Target, a response regulator receiver domain-containing protein: MNKLTNILLVDDDPIANYVNKTLLEKIDGVEQVTTAPNGKVALQLLEQQTSPNNTPDLILLDINMPVMNGIEFMQAYKELAIEGKETIKVIILTTSNHPRDLACFTDLPIAGFLNKPLTSGKISGLLDEHFPA

Starting nanobody, numbered sequentially along the chain: QVQLVESGGGLVQAGGSLRLSCAASGFSIRSSLAWWYRQAPGKEREWVAAISTLEGITWYADSVKGRFTISRDNAKNTVYLQMNSLKPEDTAVYYCNVRDGGGRRPLVDYWGQGTQVTVSA

The two are predicted to dock like this:
Amino acid sequence: MNKLTNILLVDDDPIANYVNKTLLEKIDGVEQVTTAPNGKVALQLLEQQTSPNNTPDLILLDINMPVMNGIEFMQAYKELAIEGKETIKVIILTTSNHPRDLACFTDLPIAGFLNKPLTSGKISGLLDEHFPA
Amino acid sequence: QVQLVESGGGLVQAGGSLRLSCAASGFSIRSSLAWWYRQAPGKEREWVAAISTLEGITWYADSVKGRFTISRDNAKNTVYLQMNSLKPEDTAVYYCNVRDGGGRRPLVDYWGQGTQVTVSA
Repeated sequence: MNKLTNILLVDDDPIANYVNKTLLEKIDGVEQVTTAPNGKVALQLLEQQTSPNNTPDLILLDINMPVMNGIEFMQAYKELAIEGKETIKVIILTTSNHPRDLACFTDLPIAGFLNKPLTSGKISGLLDEHFPA
Repeated sequence: QVQLVESGGGLVQAGGSLRLSCAASGFSIRSSLAWWYRQAPGKEREWVAAISTLEGITWYADSVKGRFTISRDNAKNTVYLQMNSLKPEDTAVYYCNVRDGGGRRPLVDYWGQGTQVTVSA
């Protein structure tokens, strides 16, 4: 658990998932980038974990998704009982600075926010802050 | 020992300004989310401002937008709330909440004890 190895990327846009997965796979030490197209699939993936080694270190979560959006996912995630949960970093990916959207996360267990699009620079900043060497 | 110590509250006339400070010790605010909340007598606590660590993204409640500014100084390990154009409606106890989740540590929310702000007509 001393480095970033497993990432769960939750976004309903398959092009964004492909581009972001490609960027994230370039991070030294990353072994797995799993994608989910909505919060329901993301929650199911987390519930199916049988080992702490398969639990993601980082969840990158879009807000606007069909079936289960990012807010609904975080509400269910807050109540989820899985081993290793307390060390998972959840970072919200946002295209909006609308105060009411961002305020919905006030009481939810997030670690931070990033504006889309992901870039190498934003990824470096995330690593420096949450996964320092 | 982890501590959050709020300061800068007091009595001020309407239209005046105050700067609240929230000094952290025992952990670094560099990788933390920070919030200012307030609670007026007989009312529920409400958030007023927040700041993210990663891109310095800030959020404000509609009631304070344009008047209050949240900021941080990592070198002083301190979060600030600059409050301008104060109104009697801003009278409340102001609380700092800092969520520490840097590195591989679990998320932990720390709360200050609060600082009183009183705005007279």

Every structure here is predicted, and every binding outcome is inferred from those predictions rather than measured.

Trial 1. Consider G101V, which is predicted to improve binding. In the binder's CDR3, Gly101 offers only a backbone hydrogen bond to target Lys89. Valine keeps it, adds another to target His130, and rests against target Ala111 and His130. A small branched side chain probably fills spare space and steadies the loop. Binder Thr53 and Gly103 also gain hydrogen bonds to target Glu129. This variant becomes the running best.

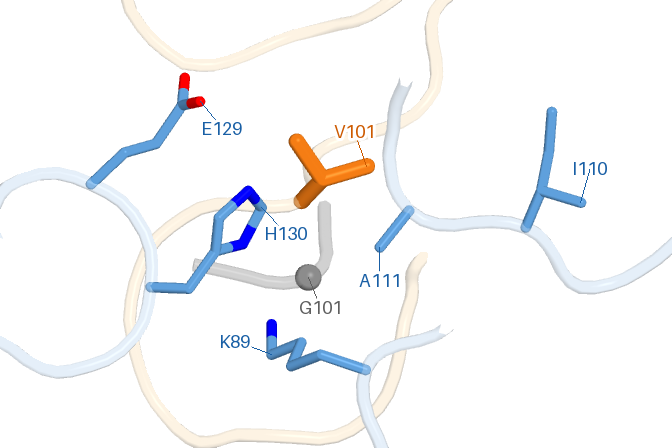
G101V beside target Lys89, Ala111 and His130, with the old side chain gray, the new one orange and target residues blue. Throughout, dashed lines are the polar contacts of just the one model drawn; the discussion ignores those that don't recur across predictions.

Trial 2. With L54G+R105I+V108I, the binder is expected to grip the target far worse. In CDR2, Leu54 lies against target Leu114, Leu126 and Glu129, whereas glycine only grazes Glu129. In CDR3, position 105 stays marginal and position 108 makes no lasting contact. Lost hydrophobic packing may contribute, but the three effects cannot be separated.

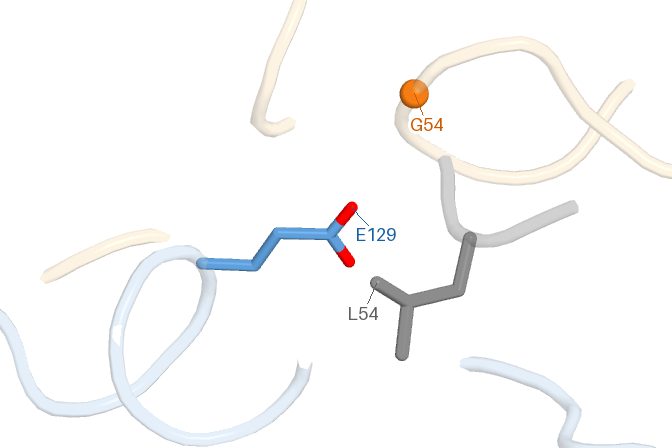
L54G near target Glu129, with the old binder laid onto the new pose.

Trial 3. Predicted binding under R105I alone is greatly impaired. Binder Arg105 skims target Glu86, Thr87 and Lys89, while isoleucine skims only Glu86. Binder Ser31 also loses its packing against target Glu129. Removing a positive charge near a glutamate may cost something, but these small changes hardly explain so large a drop.

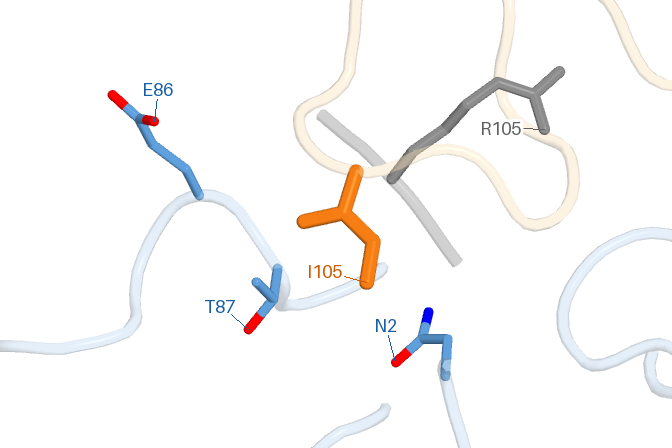
R105I with target Asn2, Glu86 and Thr87.

Trial 4. Following P106W, the target is expected to be bound worse than by the running best. CDR3 Pro106 sits against target Glu86 and Thr87. Tryptophan spreads across target Thr87 to Lys89 and Pro109 to Ala111, and hydrogen-bonds to the backbone of Glu86 and Ile88. However, binder Arg104 loses its salt bridge to target Asp57, and binder Gly103 its bond to target Glu129. The large ring seems to gain contacts at its neighbours' expense.

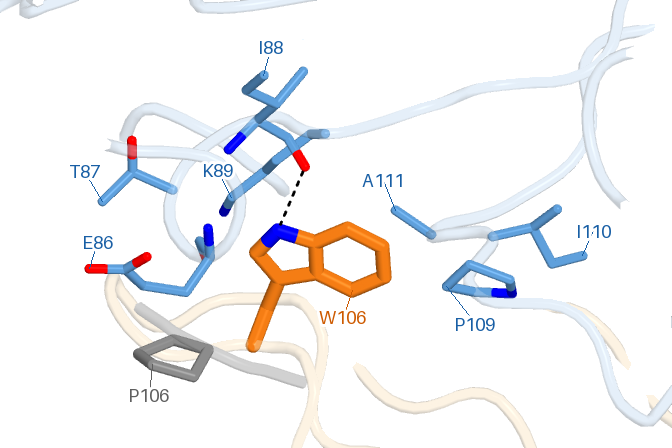
P106W with target Glu86 to Lys89 and Pro109 to Ala111.

Trial 5. Consider L54G+P106A+V108I, which sharply worsens modelled binding. The binder again gives up Leu54's packing, Ala106 only brushes target Glu86, and binder Ile108 finds no stable partner. Binder Glu55 loses its hydrogen bond to target Asn115. A new bond from binder Arg99 to the backbone of target Thr106 apparently cannot compensate.

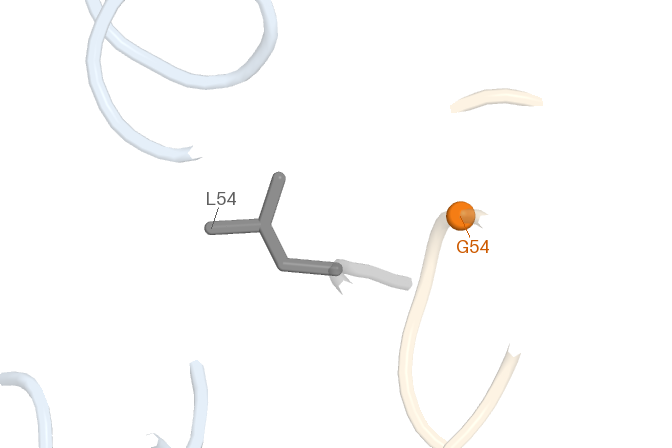
L54G, with the old binder laid onto the new pose.

Trial 6. With E55L, the predicted grip on the target is far worse. CDR2 Glu55 forms a salt bridge with target Lys122 and a hydrogen bond to the backbone of target Asn115. Leucine's side chain can make neither, and it scarcely reaches target Phe113 and Leu114. The likely cost is two polar interactions traded for very little burial.

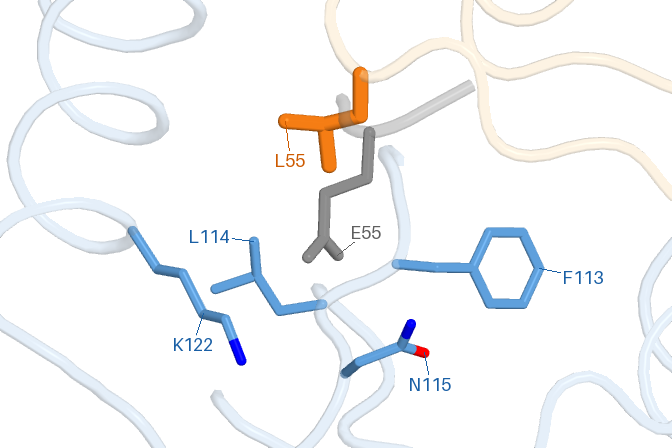
E55L with target Phe113, Leu114, Asn115 and Lys122.

Trial 7. Computed binding under V101Y is severely impaired. Binder Val101 fits against target Ala111 and His130, but the tyrosine variant cannot be placed reliably, so its contacts are unknown. A site that suits valine may be too tight for an aromatic ring.

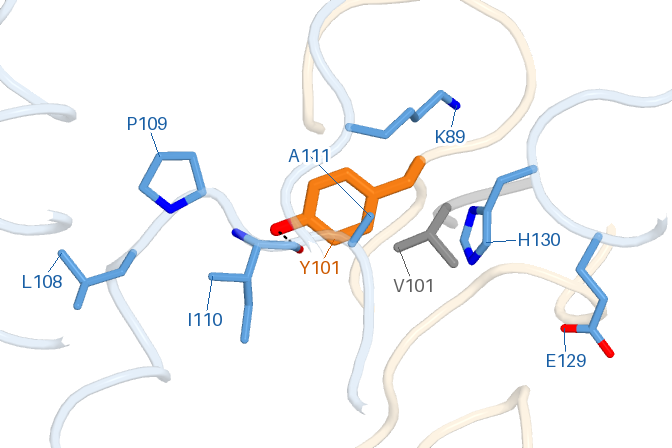
V101Y with target Lys89, Ala111 and His130.

Trial 8. Following L33F+E55S+V101P, the target is predicted to be bound far worse than by the running best. No trustworthy pose emerges. The mutations enlarge CDR1 Leu33, which lies on target Ile110, Ala111 and Gly112, remove binder Glu55's charge, and put proline, which lacks a backbone NH, where CDR3 bonds through its backbone. Any of these could be responsible.

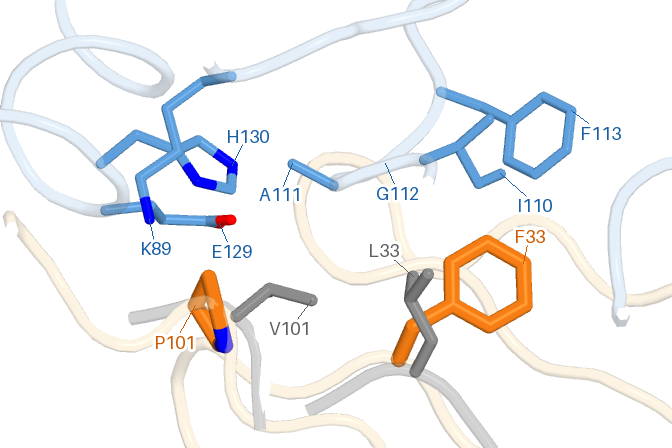
V101P and L33F with target Lys89, Ile110, Ala111, Gly112 and His130.

Trial 9. Consider E55G+V101G+G103S, which is expected to weaken binding greatly. The binder loses the glutamate that pairs with target Lys122 and the valine that covers target Ala111 and His130. It also gains a side chain where its backbone meets target Lys89 and Glu129. The resulting pose is too uncertain to show which matters most.

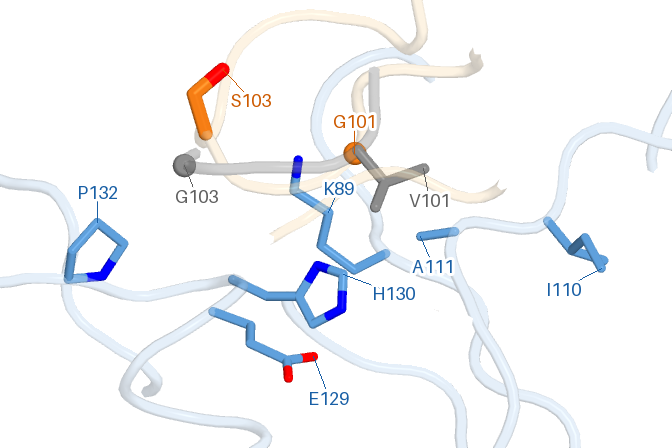
V101G and G103S with target Lys89, Ala111, Glu129 and His130.

Trial 10. With T53R, the modelled binder holds the target far worse. CDR2 Thr53 hydrogen-bonds to target Glu129, and arginine turns this into a salt bridge. Yet binder Leu54 loses its packing against that glutamate, as does binder Leu107 against target Ala111. Accommodating the long side chain may cost more than the charge pair returns.

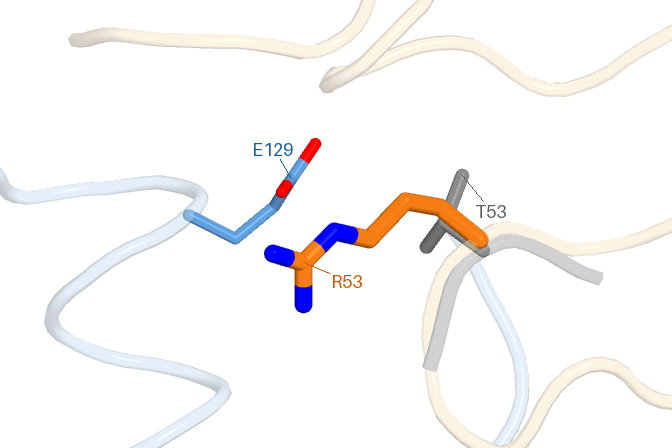
T53R with target Glu129.

Trial 11. Binding under L107G is predicted to be heavily impaired. CDR3 Leu107 covers target Pro109 and Ala111, and with glycine there the binder has no dependable placement. This suggests that the leucine is a hydrophobic anchor, although glycine may also loosen the loop.

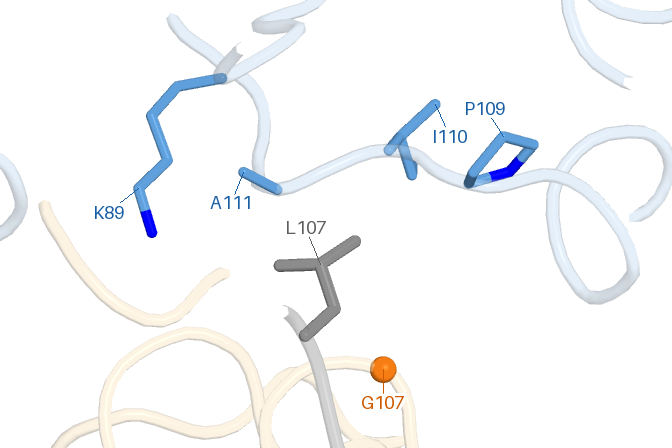
L107G with target Pro109, Ile110 and Ala111.

Trial 12. Following L33F+E55A+G103N, expected binding falls far below that of the running best. The new contacts cannot be read with confidence. Phenylalanine may crowd the target surface around Gly112, alanine cannot pair with target Lys122, and asparagine may strain the CDR3 backbone. None of these is tested separately here.

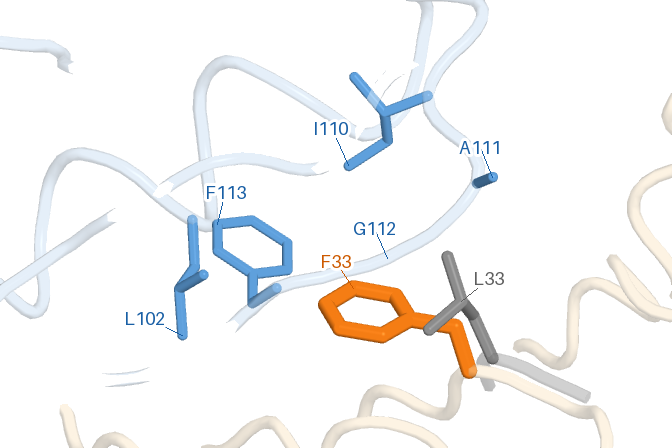
L33F with target Leu102 and Ile110 to Phe113.

Trial 13. Consider L33W+R104Q+R105T, which greatly worsens computed binding. The binder's position is again unresolved. Tryptophan adds still more bulk in place of binder Leu33, and CDR3 loses two positive charges, including the one that pairs with target Asp57. Crowding and lost electrostatic attraction are both plausible causes.

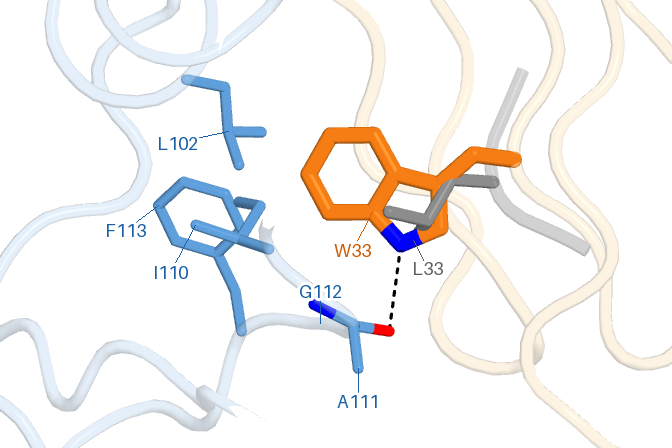
L33W with target Leu102 and Ile110 to Phe113.

Trial 14. With S31F+R99G+G103A, the binder is predicted to grip far worse, and no reliable complex forms in the model. In the running best, CDR1 Ser31 touches target Glu129, CDR3 Arg99 hydrogen-bonds to the backbone of target Leu108 and Ile110, and binder Gly103 bonds to target Lys89 and Glu129. All three sites change together, leaving the cause open.

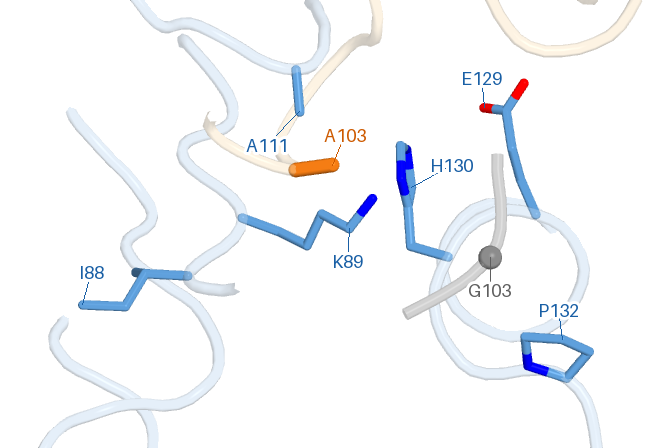
G103A near target Lys89, Glu129 and His130, with the variant laid onto the earlier design's pose.

Trial 15. Modelled binding under G103K is impaired. Lysine keeps both of the glycine's backbone hydrogen bonds, to target Lys89 and Glu129, though binder Ser31 no longer packs against Glu129. The contacts explain little; this part of CDR3 may simply prefer glycine's flexibility.

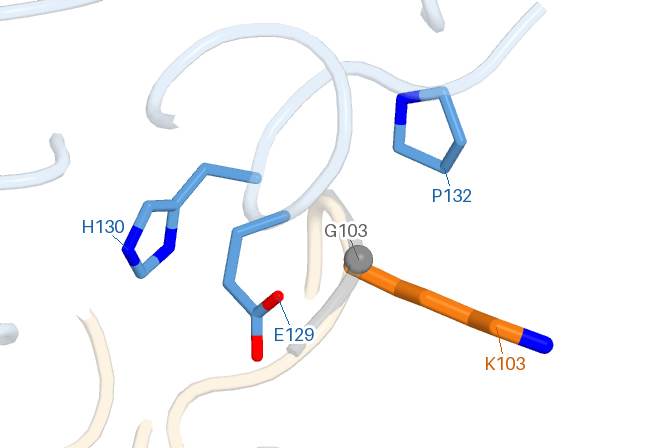
G103K with target Glu129, His130 and Pro132.

Trial 16. Following L54G+R105I+P106A, the target is predicted to be bound better than by the running best, which still carries only G101V. Binder Gly54 trades leucine's packing for a backbone hydrogen bond to target Glu129, and binder Ser31 gains a bond to that residue's backbone. Binder Ala106, which has the NH that proline lacks, bonds backbone to backbone with target Glu86 and nestles against Thr87 and Lys89. Binder Ile105 remains peripheral.

These gains appear to outweigh losses that include the bonds from binder Glu55 to target Asn115 and from binder Gly103 to target Glu129. Each mutation has already appeared in a much poorer variant, so their effects probably depend on one another. All three are carried forward.

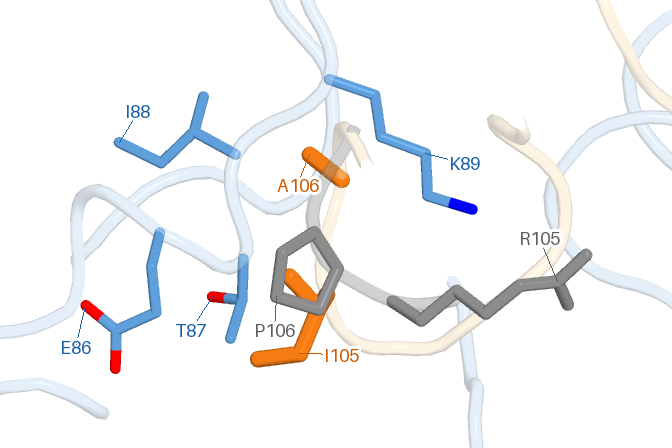
P106A and R105I with target Glu86, Thr87, Ile88 and Lys89.

Trial 17. Consider I105S, which is expected to make binding much worse than in the new running best. Both residues only graze target Glu86, but with serine, binder Ala106 loses its backbone bond there, and binder Ser31 loses its bond to target Glu129. Isoleucine may help indirectly, by shaping this version of the loop.

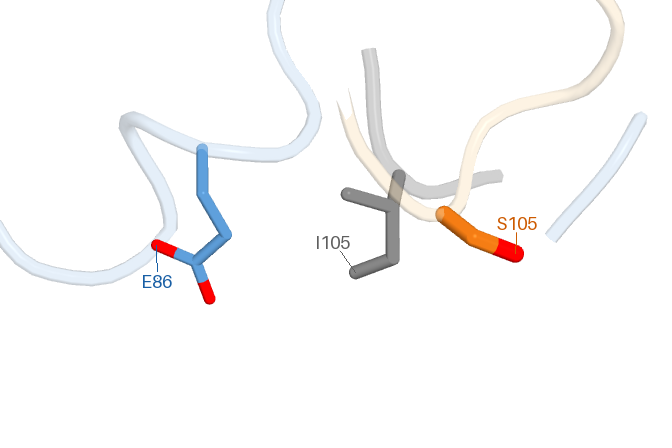
I105S with target Glu86.

Trial 18. With G54R, the computed grip is far worse. Arginine lies against target Gly125 and Glu129, and the pose shifts. The hydrogen bonds from binder positions 31, 53 and 54 to target Glu129 disappear, as does that from binder Ala106 to target Glu86, although binder Gly103 regains its bond to Glu129. The long side chain probably prevents the close approach that glycine allows.

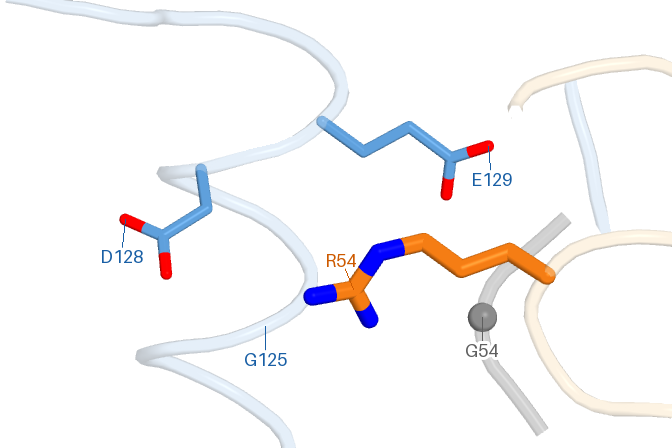
G54R with target Gly125, Asp128 and Glu129.

The overall best is the design from trial 16, L54G+G101V+R105I+P106A. It is predicted to bind far better than the start, with moderate confidence in its interface.

Final sequence: QVQLVESGGGLVQAGGSLRLSCAASGFSIRSSLAWWYRQAPGKEREWVAAISTGEGITWYADSVKGRFTISRDNAKNTVYLQMNSLKPEDTAVYYCNVRDVGGRIALVDYWGQGTQVTVSA

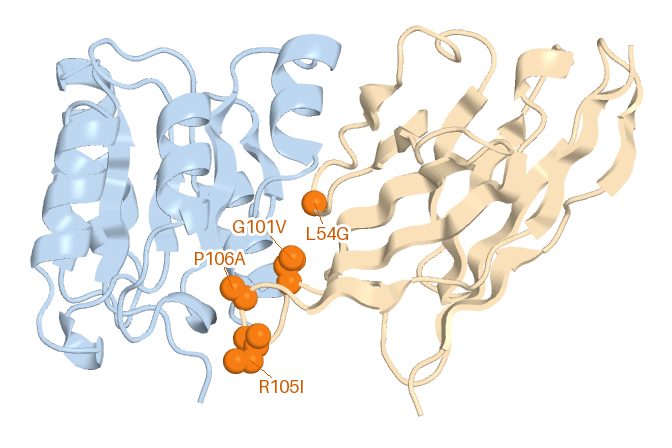
The whole final complex, with the target pale blue, the binder pale orange and side chains that differ from the start as orange spheres.

The predictions favor a binder that covers the target's Pro109 to Gly112 stretch with moderately sized aliphatic side chains, here Leu33, Val101 and Leu107, while binder Arg99 hydrogen-bonds to the adjacent target backbone. Binder Trp35, Trp47, Ile57 and Trp59 extend the packing over target Leu102, Ala103, Thr106 and Phe113, though no trial tests them.

They also favor small residues that allow close hydrogen bonding: binder Ser31, Thr53 and Gly54 around target Glu129, binder Gly103 at target Lys89, and binder Ala106 at target Glu86. The binder's Gly54, Ile105 and Ala106 are favored as a set. Its Glu55 is preferred over leucine while Leu54 is present, but makes no steady contact in the final design.

The predictions argue against arginine at binder position 53 or 54, tyrosine at 101, lysine at 103, serine at 105, tryptophan at 106 and removal of the Leu107 side chain. Extra packing or a new salt bridge tends not to help predicted binding here when it displaces contacts elsewhere.